# Fitting a nanobody to a bacterial SIS domain protein

The starting design is a nanobody (VHH) that sits across a helix of its target, a bacterial SIS domain-containing protein.

Target sequence: MKNFFRSFNDSVHQAVGCLVVTNRGGQIIENEQAFRELCGISRGIQEQGRKQYLVGNGASASFANHMALDWTKNGGVPSHAFSDSSLLTAMGNDLGYEEAFSAPLSWYAKSGDLLITISSSGNSPNIIRTIDTARKKGMGVITLSGLRPDNQSRQLGDLNLYTGAKTYGVVECAHQILLHAWLDLFIGIEEWSTGDFQNMRQVRD

Starting nanobody: QVQLQESGGGLVQAGGSLRLSCAASGSSSSIGGAGWYRQAPGKQREFVAISLLSMKIYAGSVKGRFTISRDNAKNTVYLQMNSLEPEDTAVYYCNVYYGPGSYWGQGTQVTVSA

Every structure and outcome here comes from computation, with nothing measured in a laboratory. Numbering is sequential along each chain and follows no antibody scheme.

The binder's CDR1 loop meets target Q33 and E37, CDR3 lies along the helix from R36 to E47, and the framework touches target Q48. CDR2 reaches beyond the helix to target G112, M139 and D158. Each candidate is made from, and compared with, the best design so far, called the template.

## CDR3 along the helix

Problem: How does a candidate with P100G and S102D fare?

Solution: It scores far below the template. Binder P100 rests against target F186 and hydrogen-bonds through its backbone to R43, while binder S102 hydrogen-bonds to target E47. The candidate cannot be placed reliably. Glycine may loosen the loop and aspartate may repel E47, but their effects cannot be separated.

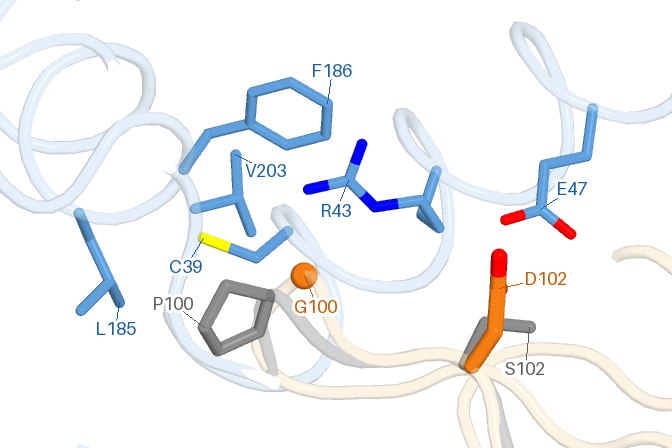
P100G and S102D are overlaid on the template's pose near target R43, E47 and F186, with old side chains gray, new ones orange and target residues blue. Dashes in these pictures mark polar contacts in a single prediction; the text follows the consensus of the predictions, so the two can differ.

Problem: What does Y98I do?

Solution: This candidate scores above the template and replaces it. Binder Y98 only grazes target R36, and isoleucine makes no lasting target contact, so the contacts do not explain the gain.

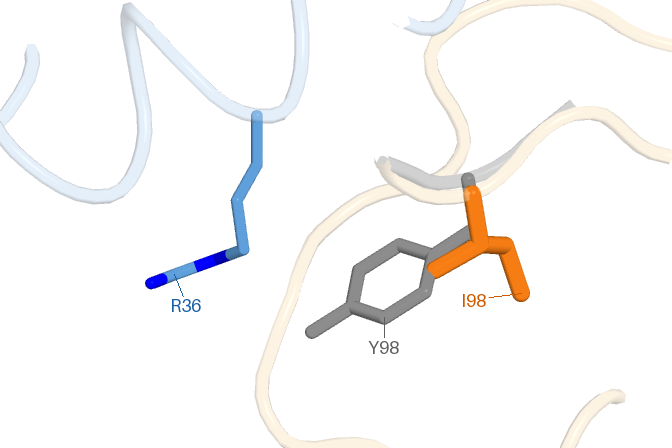
Y98I is shown beside target R36.

Problem: What follows from S102I?

Solution: The result falls far below the template. Binder S102 offers a hydroxyl to target E47, whereas the isoleucine candidate has no dependable placement. A larger, nonpolar side chain probably suits that carboxylate poorly, since it cannot donate a hydrogen bond.

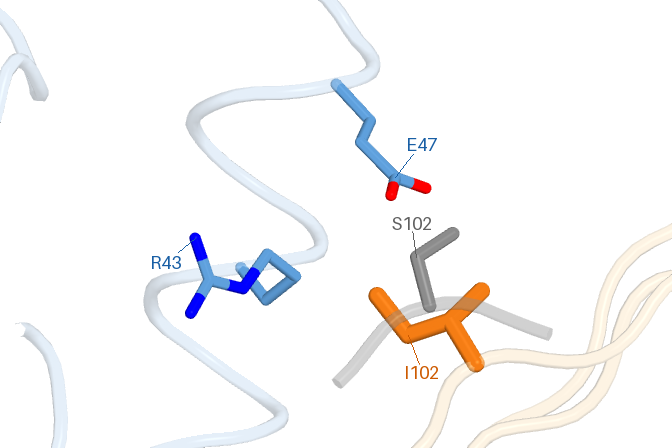
S102I appears with target R43 and E47.

## CDR2 and the neighboring loops

Problem: How does I57D compare?

Solution: It scores above the template and is carried forward. Binder I57 only brushes target R50 and G112, while aspartate forms a salt bridge with R50. Trading a marginal nonpolar contact for a complementary charge plausibly accounts for the gain.

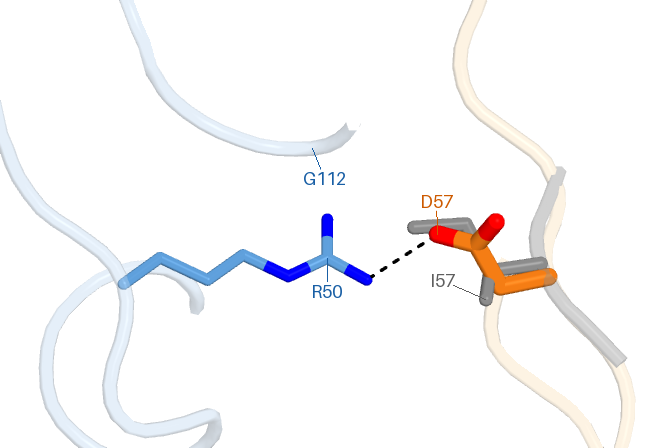
I57D is shown with target R50 and G112.

Problem: What happens when S30Y and G99E come together?

Solution: The pair lands far below the template. Beforehand, binder S30 lightly touches target Q33 and E37, and binder G99 shares a backbone hydrogen bond with target G40. Afterward, no trustworthy pose emerges. Both changes add bulk near the helix, and either could be responsible.

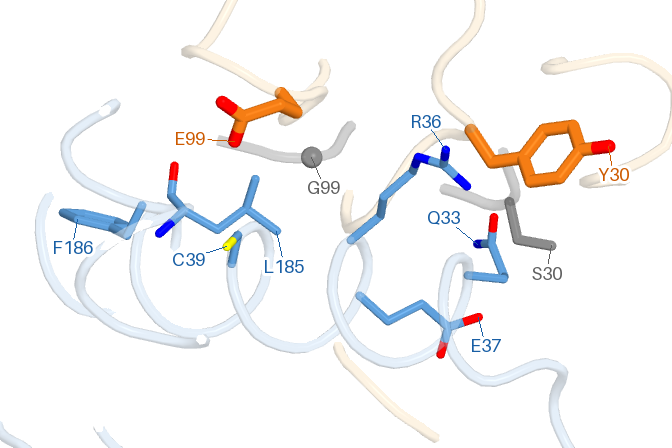
S30Y and G99E appear with target Q33, R36, E37 and C39.

Problem: Where do D57Y and Y97L leave the design?

Solution: They leave it far below the template. Tyrosine cannot reproduce binder D57's salt bridge to target R50. Leucine removes the ring of binder Y97, which lies over target G40, R43, G44 and E47, and the hydroxyl that can bond to E47. The new pose is too uncertain to show which loss matters more.

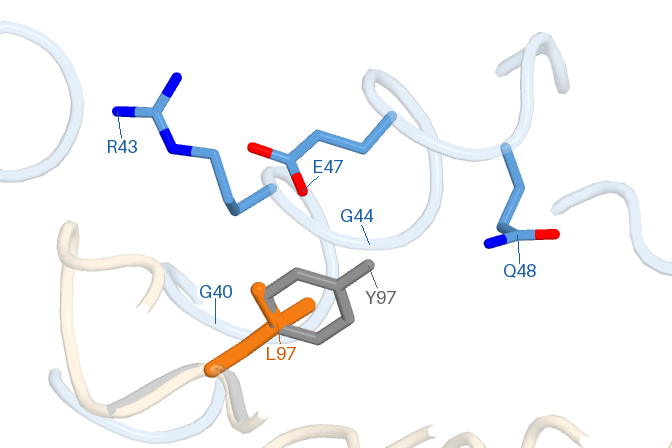
Y97L is overlaid on the template's pose beside target G40, R43, G44 and E47.

Problem: What is the effect of L52H?

Solution: The candidate scores far below the template. Binder L52 nestles against target G44 and I45, but with histidine the nanobody finds no convincing position. A polar ring may be a poor match for this nonpolar patch.

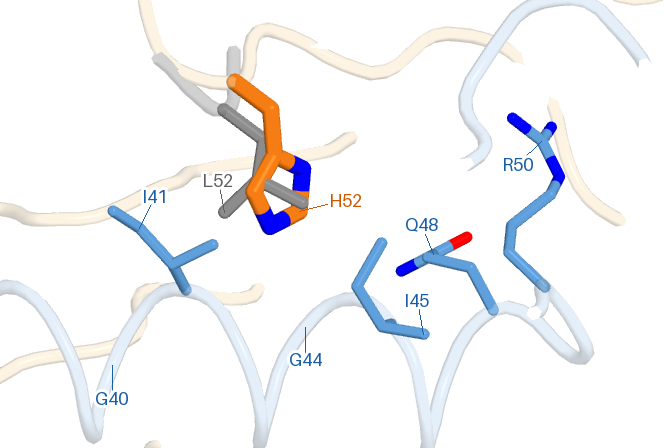
L52H is shown among target I41, G44 and I45.

Problem: What about I31F with L52I?

Solution: This pair scores above the template, and both changes are kept. Binder I31 has no stable target contact, while F31 just reaches target E37. At binder position 52, packing shifts from target G44 and I45 to I41 and G44. Isoleucine may fit the helix better, though neither change is isolated. The salt bridge from binder D57 to target R50 disappears, suggesting that it is dispensable here.

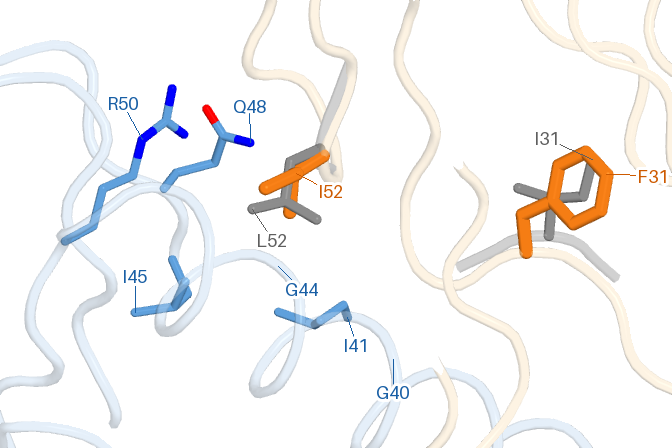
L52I and I31F appear with target I41, G44 and I45.

## The helix face around target G40 and G44

Problem: How do S30L and Y97L perform together?

Solution: They score far below the template. Binder position 30 exchanges hydrogen bonds to target Q33 and E37 for packing against E37. Binder L97 still touches target G40 and R43 but loses tyrosine's contacts with G44, E47 and Q48. Other contacts shift too, including the loss of binder S54's bond to target D158, so this candidate alone identifies no single cause.

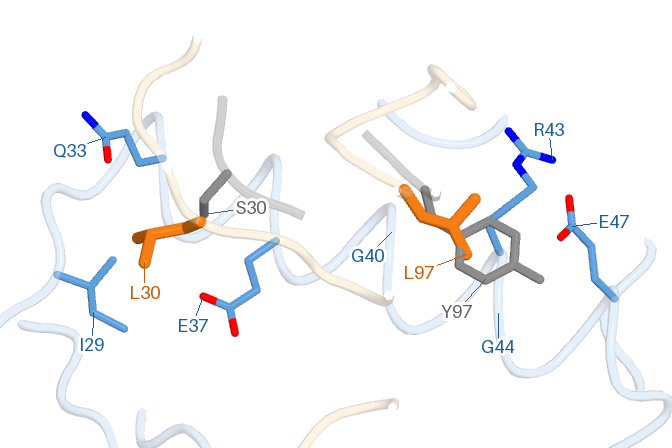
Y97L and S30L are shown with target Q33, E37, G40, R43 and E47.

Problem: What does Y97L do by itself?

Solution: It also scores far below the template. Leucine keeps target G40 and R43 within reach but gives up packing against G44 and E47 and hydrogen bonds to E47 and Q48. The return of binder D57's salt bridge does not compensate. Tyrosine probably suits this site because the helix's glycines leave room for a flat ring, with polar partners near its hydroxyl.

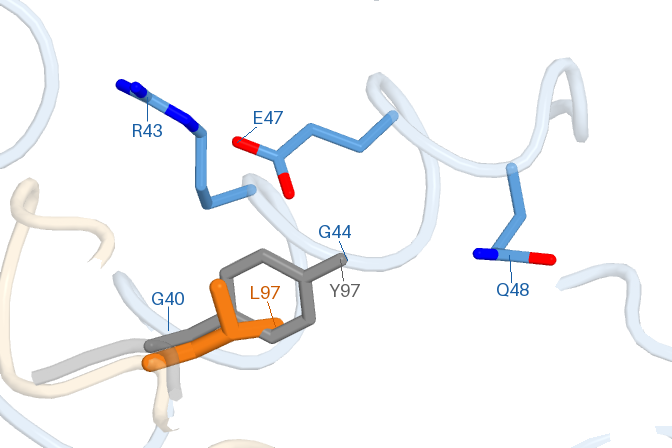
Y97L appears against target G40, R43, G44, E47 and Q48.

## The polar edges

Problem: What comes of S54D with I98Y?

Solution: The candidate scores below the template. Binder S54 hydrogen-bonds to target D158, while aspartate gains a salt bridge to target R24 but puts a negative charge beside D158. Binder Y98 adds packing against target R36, and binder S102 loses its bond to target E47. Charge repulsion is a plausible cause, although the changes are not separated here.

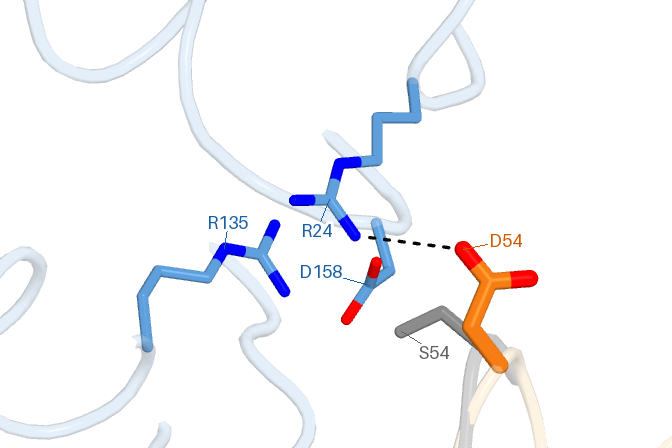
S54D is shown with target R24, R135 and D158.

Problem: How does S30L fare alone?

Solution: It scores about level with the template, which stays in place. The binder's hydrogen bonds to target Q33 and E37 give way to packing against the same residues, apparently an even trade. This points to Y97L as the main liability in their earlier pairing.

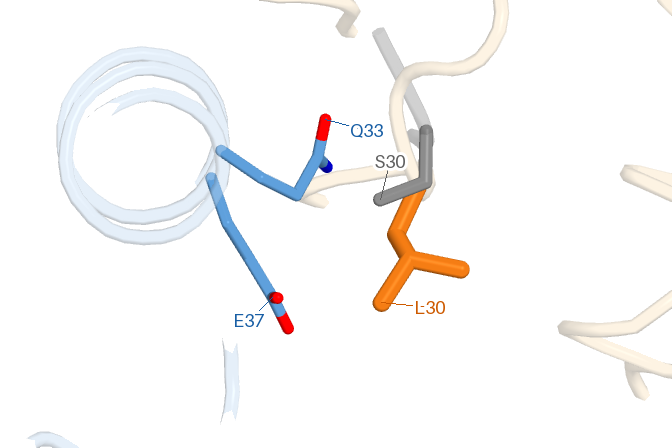
S30L appears beside target Q33 and E37.

## CDR1 and CDR3 around target R36

Problem: What is the result of G32S?

Solution: The design drops far below the template. Binder G32 skims target E37, G40 and I41. Serine presses against E37 and G40 and hydrogen-bonds to the backbone of target R36 and E37, while binder L53 loses touch with target L159. Despite the added bonds, even a small side chain here may disturb how the nanobody sits.

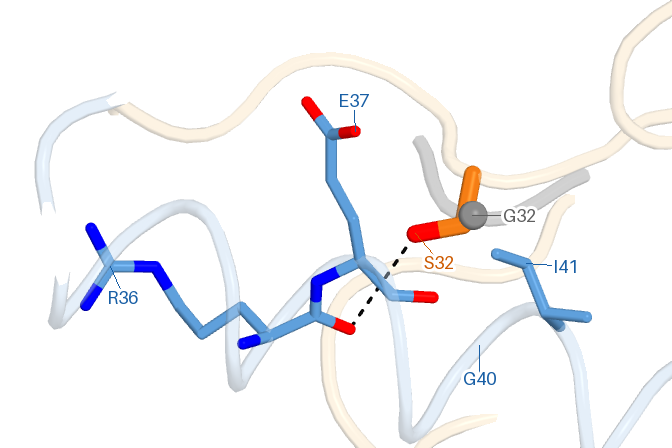
G32S is shown with target R36, E37, G40 and I41.

Problem: What does G99E do on its own?

Solution: It scores far below the template. Binder G99's backbone hydrogen bond to target G40 is replaced by glutamate packing against target R36, and binder P100 loses contact with target C39 and F186. Glycine probably lets the loop approach the helix closely. This change could explain the earlier result with S30Y, whose own effect remains unknown.

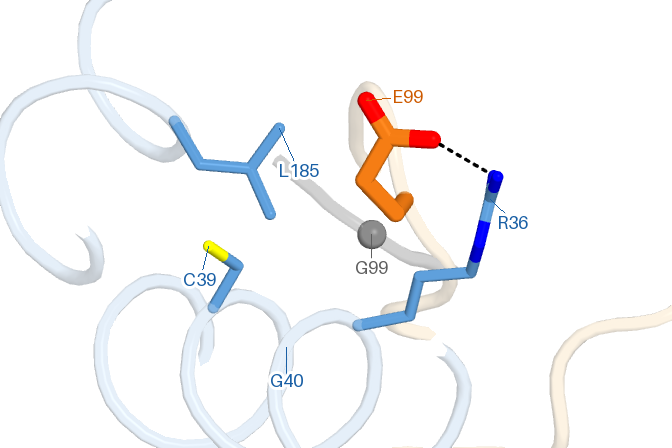
G99E appears with target R36, C39, G40 and L185.

Problem: How does S28T with I98Y compare?

Solution: Candidate and template score roughly alike, and neither change is kept. Binder position 28 loses its faint contact with target R36, while binder Y98 settles against that arginine, where I98 had no steady contact. Isoleucine's earlier advantage may therefore depend on the surrounding sequence. The result also makes S54D the likelier cause of the drop in its pairing with I98Y.

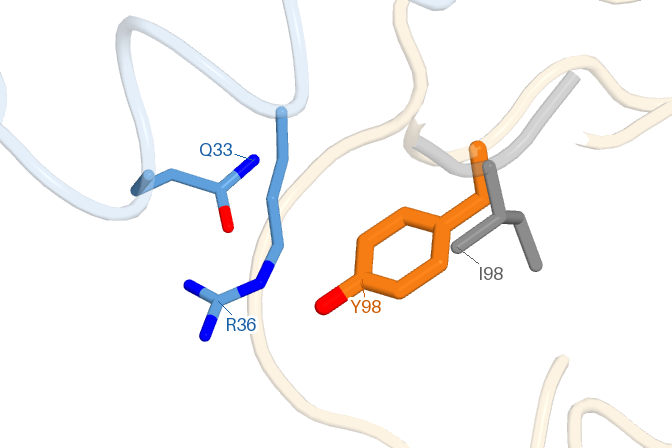
I98Y is shown near target Q33 and R36.

Problem: What happens with S28T alone?

Solution: The score is essentially unchanged, and the template stays. Serine and threonine both merely graze target R36, so the extra methyl group seems to matter little.

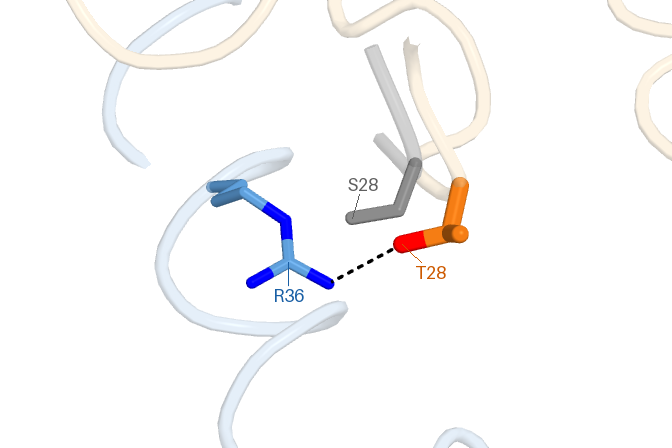
S28T appears beside target R36.

## The whole interface

The best design carries I31F, L52I, I57D and Y98I, and scores far above the start, with a confidently predicted interface.

Final nanobody: QVQLQESGGGLVQAGGSLRLSCAASGSSSSFGGAGWYRQAPGKQREFVAISILSMKDYAGSVKGRFTISRDNAKNTVYLQMNSLEPEDTAVYYCNVYIGPGSYWGQGTQVTVSA

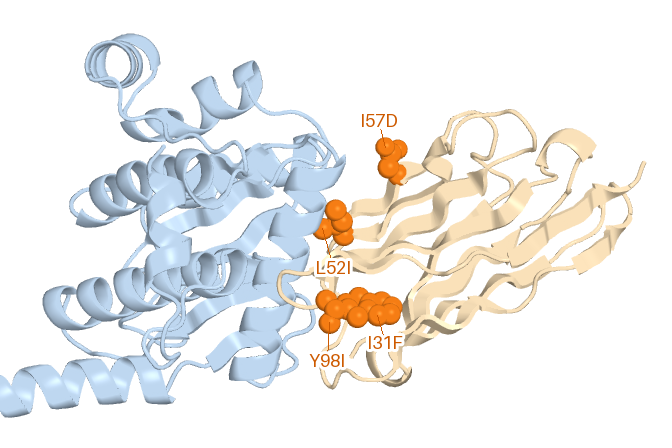
The final complex shows the target in pale blue and the binder in pale orange, with side chains that differ from the start as orange spheres.

The predictions favor a binder that lies close against the target helix around G40 and G44. Binder Y97 supplies an aromatic ring and hydrogen bonds to target E47 and Q48, while binder S102 offers E47 a small hydroxyl partner. Glycine is favored at binder positions 32 and 99, and neighboring P100 rests on target C39 and F186.

In CDR2, the predictions favor an aliphatic side chain at position 52, aspartate at 57 near target R50, and probably a neutral hydrogen-bond donor at 54 facing target D158. Binder L53 and M55 extend the packing beyond the helix, though no candidate varies them. Binder positions 28 and 30 are more forgiving, accepting threonine and leucine respectively.

For predicted binding, the things to avoid are side chains at the two close-lying glycines, leucine at 97, a polar ring at 52, loss of the hydroxyl at 102 and, more tentatively, negative charges beside target E47 or D158.